The target is a bacterial single-stranded DNA-binding protein.

Target sequence: MASLNKVMLIGNLGRDPEIRYMPSGDAMANLNIATTDTWKDKGGEKQERTEWHRVVMFGKQAEIAGEYLKKGSQIYIEGRLQTRKWTDKSNVERYTTEIVADRMQMLGGRSGGGSYDPPADRDHDYQSQSTPPAKSNTGFDDMEDDIPF

Starting binder: SESMSEIIEKNFKKLEKYFKEKGLDDFAKLLKQYVESGYPAHFFLFVDEEGNFLSDEEIKKNYEILKKAIKEVLNQ

In silico complex, binder last:
């Protein structure tokens, strides 16, 4: 039986990526990406809806995301939907749906320093004010290398 | 040359039993949640039950617990 679970997004980060490393060097990153739709309703009024997406990345893509992306960065991602069931502190079962990304491409975008329109992290200004000095070192993980695997 | 995720998945039932026997029921529960949901199996080491990132220290502790468990299970 054929099936497809595919998500493709172009959007902007609502905050800097969160990134973590295991002692082995394996990395994981969490991104919060906004997409904004605009349309006219039946009365001719412009409407706007912003959807926030939880995106998780593993491995090399996570390292790149943590190193180069910040609040306001525009990215393209591809991935799949995954839903995890968990139990909260009040013993209530909850479901979290995330996008597990397997491909990412940086498209440029606004840095986080100039955002004053939170529902849409995008600005019509194309000029990015990103500066390379914020990224200076790629070896900031504290790996342990005594592993039989 | 196996990845950590592959080792965990291959030994999932043994690891789950090991954690329960050691009184690490929360660890076993979280492992099961992630393996059954189709995430890379080692992802559960990074997060709490809500999916929020743990501190670097907590991740290191979880990693050492898993390393010990894998070592024990592979010697069975």
């Amino acid at each position: 039986m054929a099936s497809l679970n595919k998500v493709m997004l172009i959007g902007n980060l609502g905050r800097d990526p969160e990134i973590r490393y295991m002692p082995s060097g394996d990395a994981m990153a969490n991104l919060n990406i906004a997409t904004t739709d605009t349309w006219k309703d039946k009365g001719g009024e412009k409407q706007e809806r912003t959807e926030w997406h939880r995106v998780v990345m593993f491995g090399k893509q996570a390292e790149i995301a943590g190193e180069y992306l910040k609040k306001g960065s525009q990215i393209y991602i591809e991935g799949r939907l995954q839903t995890r069931k968990w139990t909260d502190k009040s013993n209530v079962e909850r479901y979290t749906t995330e996008i597990v990304a397997d491909r990412m491409q940086m498209l440029g975008g606004r840095s986080g320093g100039g955002s004053y329109d939170p529902p849409a992290d995008r600005d019509h200004d194309y000029q990015s004010q990103s500066t390379p000095p914020a990224k200076s070192n790629t070896g900031f993980d504290d790996m342990e290398d005594d592993i039989p695997f | 040359s196996e990845s950590m995720s592959e080792i965990i998945e291959k030994n999932f039932k043994k690891l789950e039993k090991y954690f329960k026997e050691k009184g690490l029921d929360d660890f076993a529960k979280l492992l099961k949640q992630y393996v059954e949901s189709g995430y890379p199996a080692h992802f559960f080491l990074f997060v709490d039950e809500e999916g929020n990132f743990l501190s670097d220290e907590e991740i290191k502790k979880n990693y050492e617990i898993l390393k010990k468990a894998i070592k024990e299970v592979l010697n069975q």

Every structure and outcome here is a model's prediction, and none comes from an experiment.

Q: The binder's loop residue Glu50 rests against the target's Trp86. Could p.Glu50Gln give a tighter hold?

A: No, the predicted hold stays similar. Gln50 keeps that contact and adds a backbone hydrogen bond to the target's Arg84, so the negative charge seems dispensable. The starting design remains the parent, the best design so far and the basis of the next mutant.

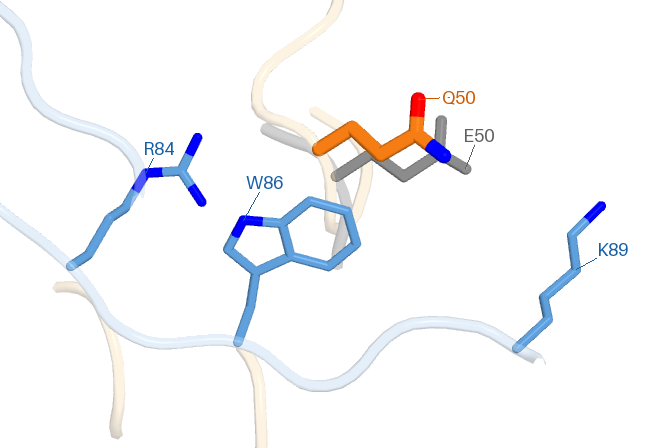
p.Glu50Gln near the target's Arg84, Trp86 and Lys89, with the old side chain gray, the new one orange and target residues blue. Here and below, any dashes link polar atoms that lie close in one sampled model; only those that persist from model to model count as bonds in the text.

Q: Ile7, in the binder's first helix, has no lasting target contact. Say we engineer p.Ile7Phe: gain, loss or no real change?

A: No real change in predicted binding. Phe7 reaches Phe149 at the very end of the target, a tail perhaps too mobile to offer much grip. The parent stays.

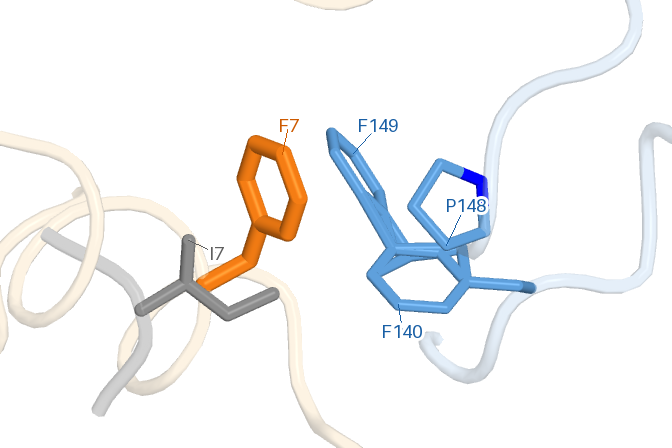
p.Ile7Phe with the target's Phe140, Pro148 and Phe149.

Q: Asp56, in the binder's fourth helix, only grazes the target's Arg20. Is p.Asp56Gln a good idea or a bad one?

A: A good idea: predicted affinity rises. Gln56 lies against Arg20 and hydrogen-bonds to the backbone of the target's Tyr21. Its extra length and amide group probably let it pair with a strand edge that aspartate cannot satisfy. This mutant becomes the parent.

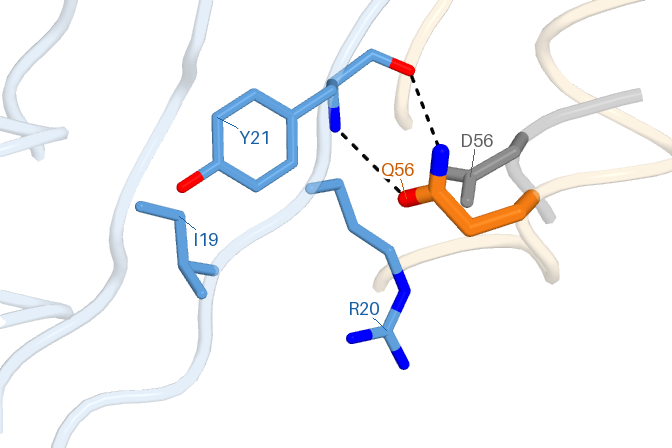
p.Asp56Gln beside the target's Ile19, Arg20 and Tyr21.

Q: Leu45, in the binder's third helix, leans on the target's Met22. Could p.Leu45Ala tighten the hold?

A: No, the modelled hold is much the same. Ala45 hardly reaches Met22, and the binder's second helix loses contacts with the target's Arg84 and Trp86. Other binder residues surround Met22, which may make the leucine expendable. The parent is unchanged.

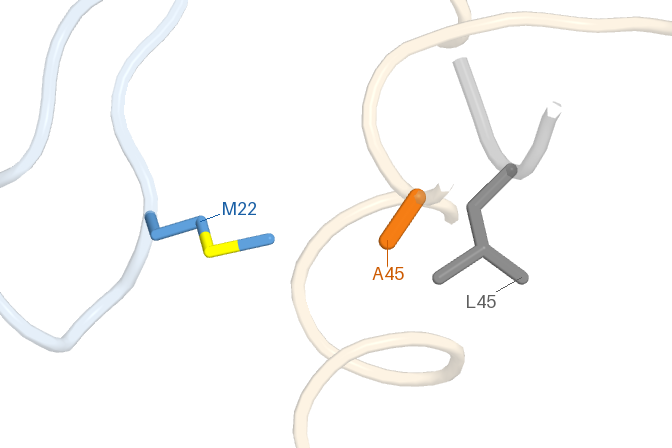
p.Leu45Ala next to the target's Met22.

Q: Glu6, in the binder's first helix, has no regular partner on the target. Gain or loss from p.Glu6Lys?

A: No real change is predicted. Lys6 finds no partner either, which likely explains why reversing the charge matters so little. We keep the parent.

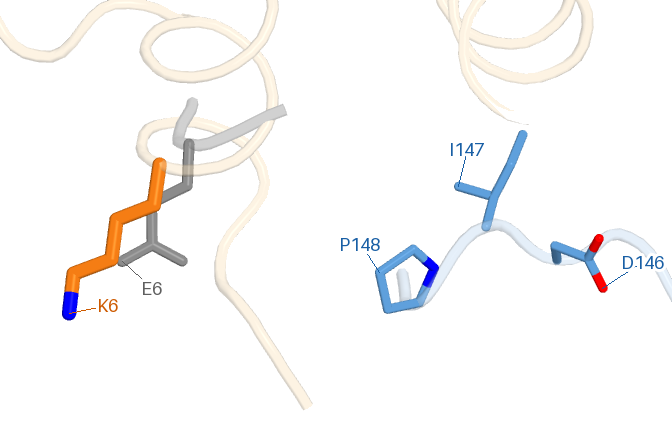
p.Glu6Lys with the target's Asp146, Ile147 and Pro148.

Q: Phe46, in the binder's third helix, covers the target's Arg20, Tyr21, Met22, Ala27 and Met28. What about p.Phe46Met, good idea or bad?

A: Good, with higher predicted affinity. Met46 keeps all of these except Ala27, and the binder resettles: its His42 hydrogen-bonds to the target's Asp26 and its Tyr39 reaches the target's Phe58, while its Tyr34 loosens from the target's Arg84. A flexible nonpolar chain may fit this patch more easily than a rigid ring. This is the new parent.

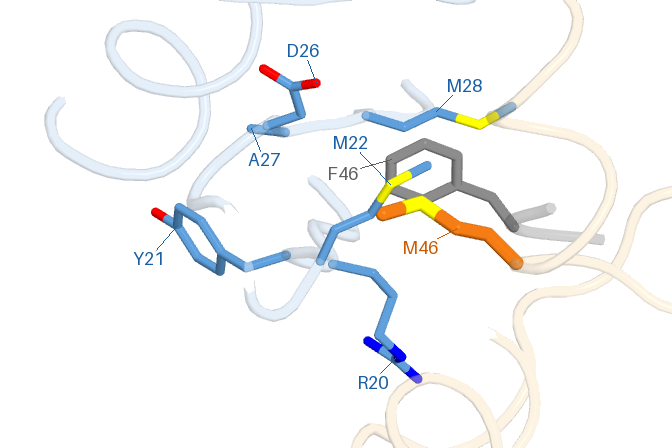
p.Phe46Met among the target's Arg20, Tyr21, Met22 and Met28.

Q: The binder's Phe43, in the third helix, contacts the target's Met22, Asp26, Ala27, Met28 and Phe58. Glu50 meets Trp86, and Gln56 meets Arg20 and Tyr21. Could p.Phe43Met, p.Glu50Asp and p.Gln56Ile together hold tighter?

A: No, the predicted hold is far looser, and no reliable binding arrangement emerges. Losing the ring at 43 or the hydrogen-bonding amide at 56 could contribute, but the three replacements cannot be separated. The parent stands.

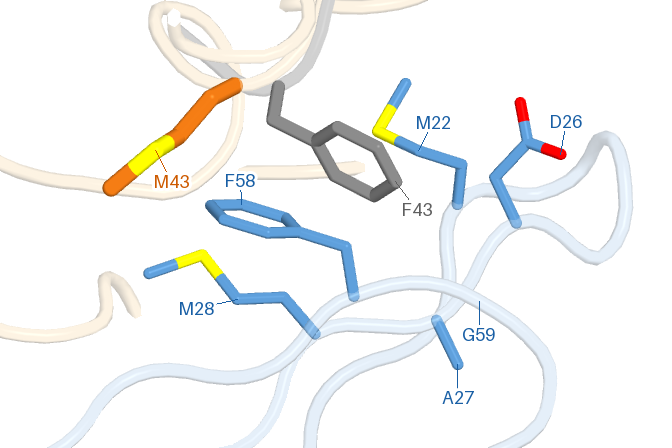
p.Phe43Met with the target's Met22, Met28 and Phe58.

Q: Gln33, in the binder's second helix, sits against the target's Trp86. Suppose we make p.Gln33Trp: gain, loss or neither?

A: Neither, by prediction. Trp33 lies along the target's Gln82, Thr83 and Arg84 instead, while the binder's Tyr39 leaves Arg84. The large ring appears merely to trade contacts, and the parent stays.

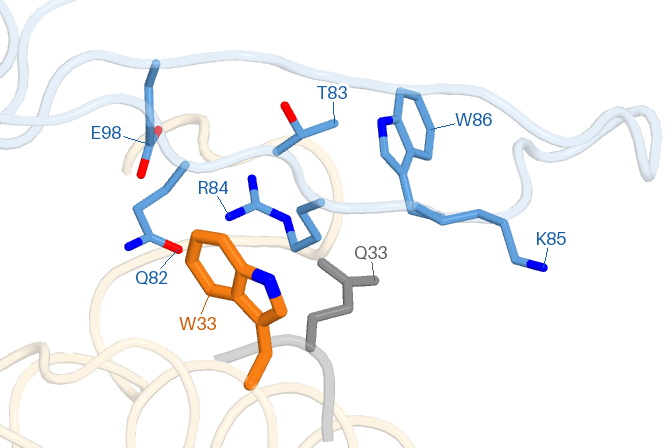
p.Gln33Trp near the target's Gln82, Thr83, Arg84 and Trp86.

Q: Ser37, in the same binder helix, makes a backbone hydrogen bond to the target's Gln82. Is p.Ser37Lys a good idea?

A: Neither good nor bad, as computed binding holds steady. The longer Lys37 lies against Gln82 and hydrogen-bonds to the backbone of the target's Thr83. The binder's Tyr39 again leaves Arg84, perhaps offsetting this. The replacement is not kept.

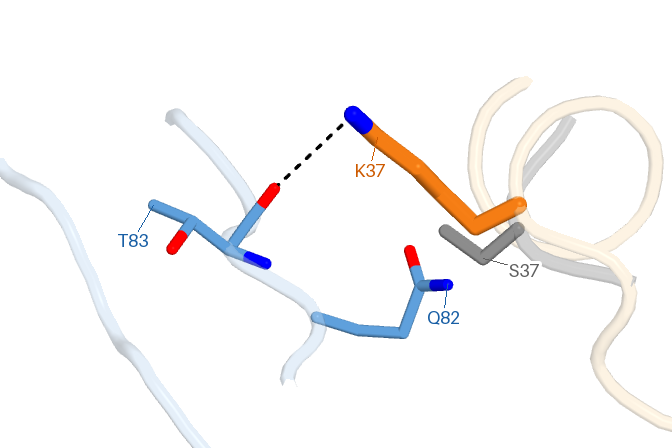
p.Ser37Lys by the target's Gln82 and Thr83, with the old binder overlaid on the new pose.

Q: The binder's loop residue Pro40 touches the target's Phe58, while Phe43 and Met46 share the target's Met22 and Met28. Could p.Pro40Trp, p.Phe43Trp and p.Met46Val strengthen the hold?

A: No, it is predicted to be much weaker. The binder shifts, and although Trp40 adds the target's Val100 and Phe140, both Trp43 and Val46 miss Met22, with Val46 retaining only Met28. Bulky rings beside a shortened side chain may spoil the fit, though no single replacement can be blamed. The parent remains.

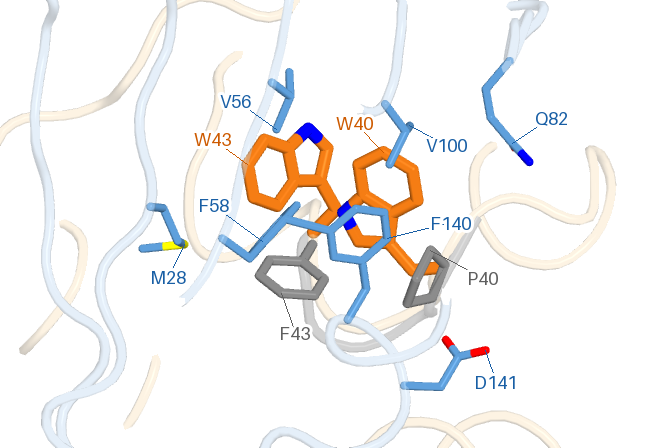
p.Phe43Trp and p.Pro40Trp with the target's Met28, Phe58, Val100 and Phe140, old binder overlaid.

Q: The binder's Phe43 spans the target's Met22, Asp26, Ala27, Met28 and Phe58. Say we introduce p.Phe43Tyr: gain or loss?

A: No real change in modelled binding. The pose shifts, but Tyr43 keeps those contacts and hydrogen-bonds to the backbone of the target's Ala27 and Gly59. These bonds may only repay the cost of taking the hydroxyl out of water. The parent is retained.

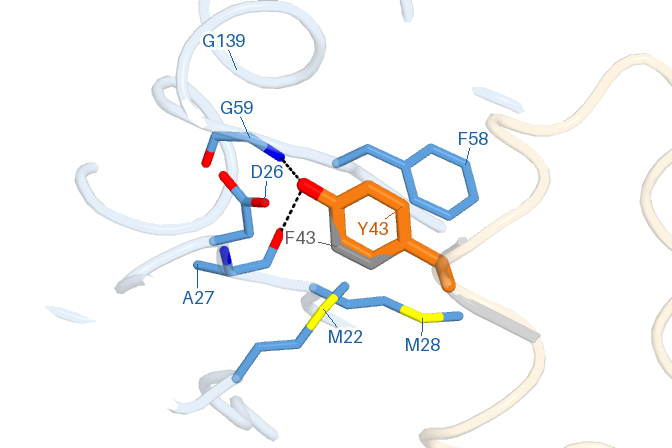
p.Phe43Tyr among the target's Ala27, Met28, Phe58 and Gly59, old binder overlaid.

Q: The binder's loop residue Glu49 brushes the target's Arg84, Trp86, Thr87 and Lys89. How about p.Glu49Leu, good idea or bad?

A: Bad, since predicted binding drops. Leu49 only skims Trp86, and as the binder moves, its His42 loses the bond to the target's Asp26 and its Phe43 leaves the target's Met22. Glutamate may suit the nearby positive charges better than its light contacts suggest. The parent keeps it.

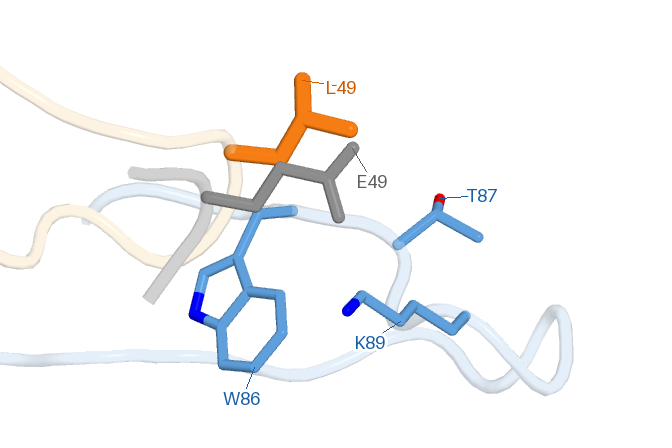
p.Glu49Leu near the target's Trp86, Thr87 and Lys89.

Q: The binder's Gln33 rests on the target's Trp86, Tyr34 grazes Met28 and Arg84, and loop residue Leu54 makes a backbone hydrogen bond to Arg20. Could p.Gln33Lys, p.Tyr34Asp and p.Leu54Met give a firmer hold?

A: No, a far looser one is expected. Lys33 and Met54 scarcely reach the target, Asp34 has no lasting contact, and the binder shifts. Charges in the second helix might disturb its packing, but the individual effects are unresolved. The parent stays.

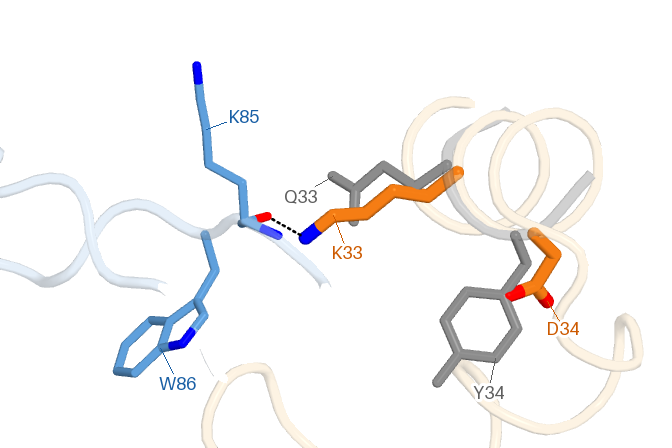
p.Gln33Lys and p.Tyr34Asp with the target's Lys85 and Trp86, old binder overlaid.

Q: The binder's Met46 lies across the target's Arg20, Tyr21, Met22 and Met28. Gain, loss or no real change from p.Met46Gln?

A: A large predicted loss. Gln46 retains only Met22, and the binder's Phe43 slips off that residue. Glutamine is close to methionine in size, so polarity is the likely problem between the target's methionines. Met46 stays in the parent.

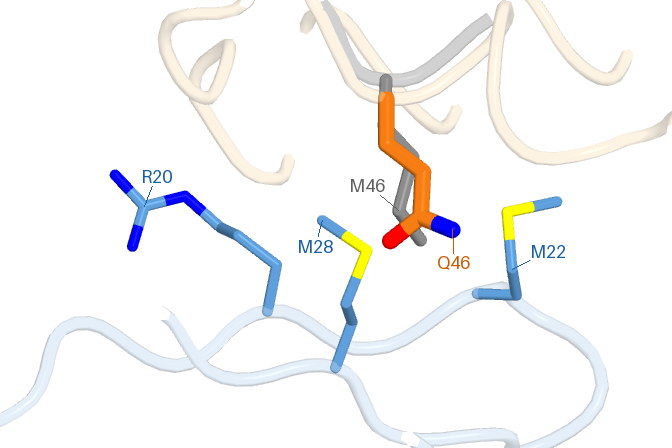
p.Met46Gln with the target's Arg20, Met22 and Met28, old binder overlaid.

Q: Asn75, near the end of the binder's last helix, makes no consistent target contact. Is p.Asn75Ser a good idea or a bad one?

A: Neither, really: predicted binding is level. Ser75 is also away from the interface, presumably why it makes little difference. The parent carries on.

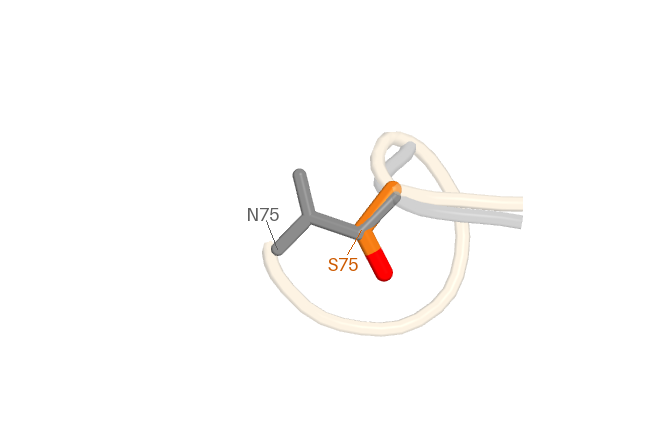
p.Asn75Ser, with no target residue close enough to draw.

Q: The binder's loop residue Phe53 covers the target's Glu18, Ile19, Arg20, Met28, Ala29 and Asn30. Tyr34 lightly touches Met28 and Arg84, and Ser55 grazes Arg20. Could p.Tyr34Phe, p.Phe53Met and p.Ser55Leu tighten the hold?

A: No, the computed hold is much looser. In a shifted pose, Met53 keeps only Met28, Phe34 has no stable contact and Leu55 still just grazes Arg20. Losing the flat ring at 53 is a plausible cause, though it is not tested alone. The parent is unchanged.

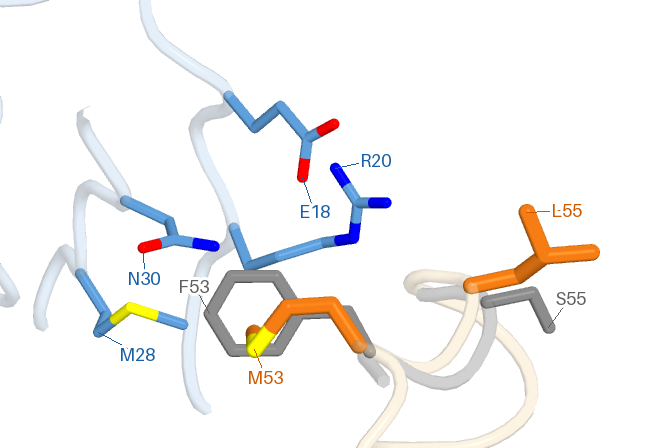
p.Phe53Met and p.Ser55Leu by the target's Glu18, Arg20, Met28 and Asn30, old binder overlaid.

Q: Lys60, in the binder's fourth helix, leans on the target's Pro23. Say we try p.Lys60Met: gain or loss?

A: No real change is expected in binding. Met60 makes only glancing contact with Pro23, suggesting that this edge of the interface contributes little. We keep the parent.

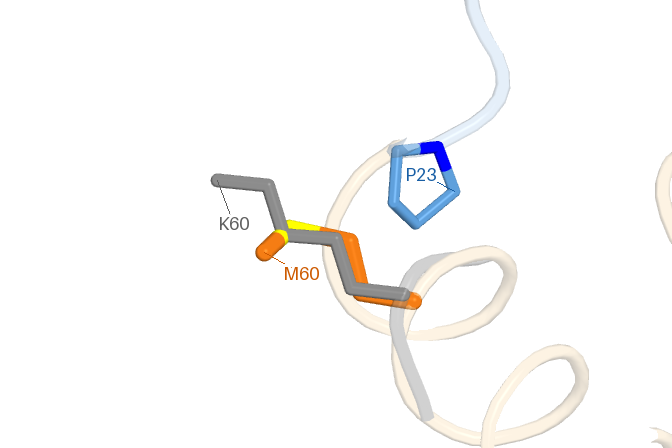
p.Lys60Met beside the target's Pro23.

Q: The binder's Glu50 meets the target's Trp86, Gln56 engages Arg20 and Tyr21, and Lys60 meets Pro23. Are p.Glu50Lys, p.Gln56Arg and p.Lys60Gly a good idea together?

A: A bad idea: predicted binding falls sharply. Lys50 keeps Trp86 and Gly60 hardly reaches Pro23, while Arg56 abandons its strand to brush the target's Ser130 and Thr131 in a shifted pose. Repulsion from Arg20 or a helix weakened by glycine could contribute, but neither is isolated. The parent stands.

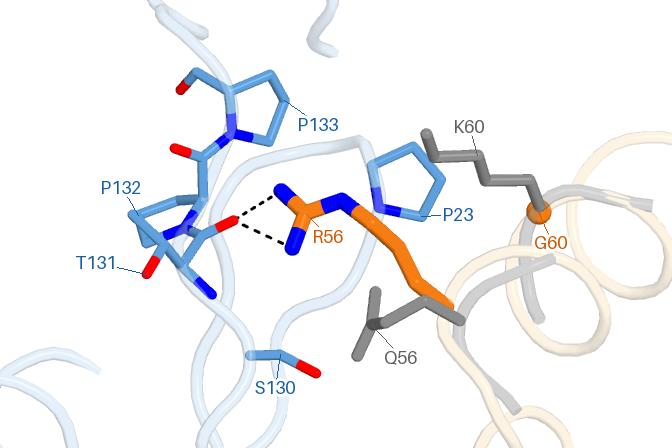
p.Gln56Arg and p.Lys60Gly with the target's Pro23, Ser130 and Thr131, old binder overlaid.

Q: Glu9, in the binder's first helix, has no lasting target contact. Ser37 bonds to the target's Gln82, and Phe43 sits among Met22, Met28 and Phe58. Could p.Glu9Tyr, p.Ser37Lys and p.Phe43Tyr give a tighter hold?

A: Yes, a tighter hold is predicted. Lys37 hydrogen-bonds with the target's Arg80, Gln82 and Thr83, and Tyr43 keeps its packing while bonding to the backbone of the target's Ala27 and Gly59. Tyr9 makes no steady contact. The replacements at 37 and 43 each change little alone, so they may cooperate, but an indirect effect of Tyr9 cannot be excluded. All three are kept.

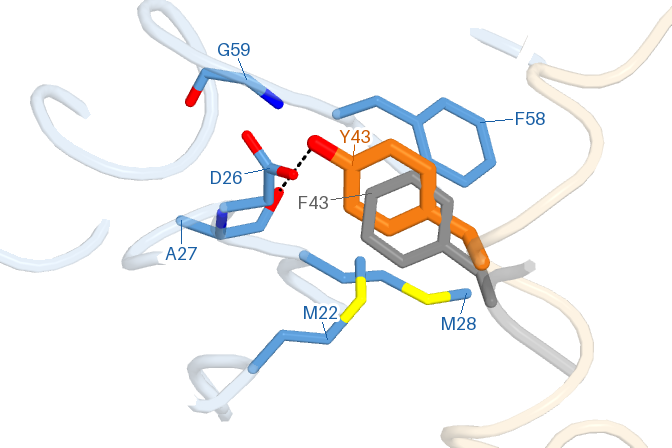
p.Phe43Tyr among the target's Met22, Ala27, Met28, Phe58 and Gly59.

This last mutant is the best overall, predicted to bind far better than the starting design and with a confidently modelled interface. It carries p.Glu9Tyr, p.Ser37Lys, p.Phe43Tyr, p.Phe46Met and p.Asp56Gln.

Final binder: SESMSEIIYKNFKKLEKYFKEKGLDDFAKLLKQYVEKGYPAHYFLMVDEEGNFLSQEEIKKNYEILKKAIKEVLNQ

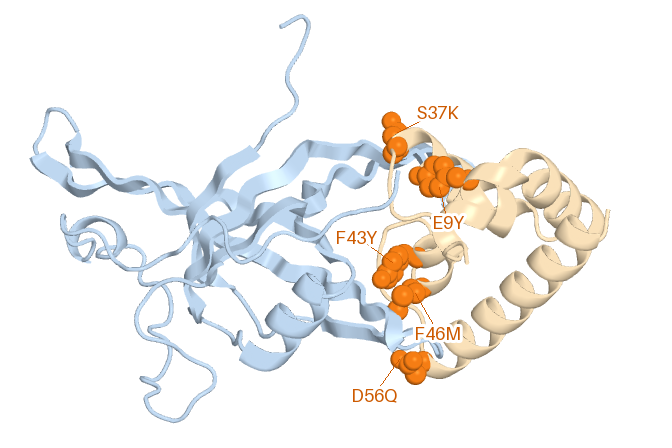
The whole final complex, with the target pale blue, the binder pale orange and side chains that differ from the start as orange spheres.

So what does this target want? The predictions favor close nonpolar cover of its Met22, Met28 and Phe58. On the binder, that means a flexible hydrophobic side chain at 46, with methionine the best tried, and phenylalanine or tyrosine at 43. Phe53 spreads over the neighboring target strands and looks worth preserving, while Tyr39, Ile59 and Tyr63 extend the packing.

Around that core, the predictions favor polar groups that reach the target's backbone: glutamine at binder position 56 for Tyr21 and, in the final combination, lysine at 37 for Thr83 and tyrosine at 43 for Ala27 and Gly59. They also prefer glutamate to leucine at 49, near the target's Arg84 and Lys89.

They argue most clearly against a polar side chain at binder position 46 and, less directly, against combinations that remove the ring at 43 or 53 or the glutamine at 56. Reaching for the target's tail, or altering distant binder positions such as 6 and 75, brings no predicted benefit.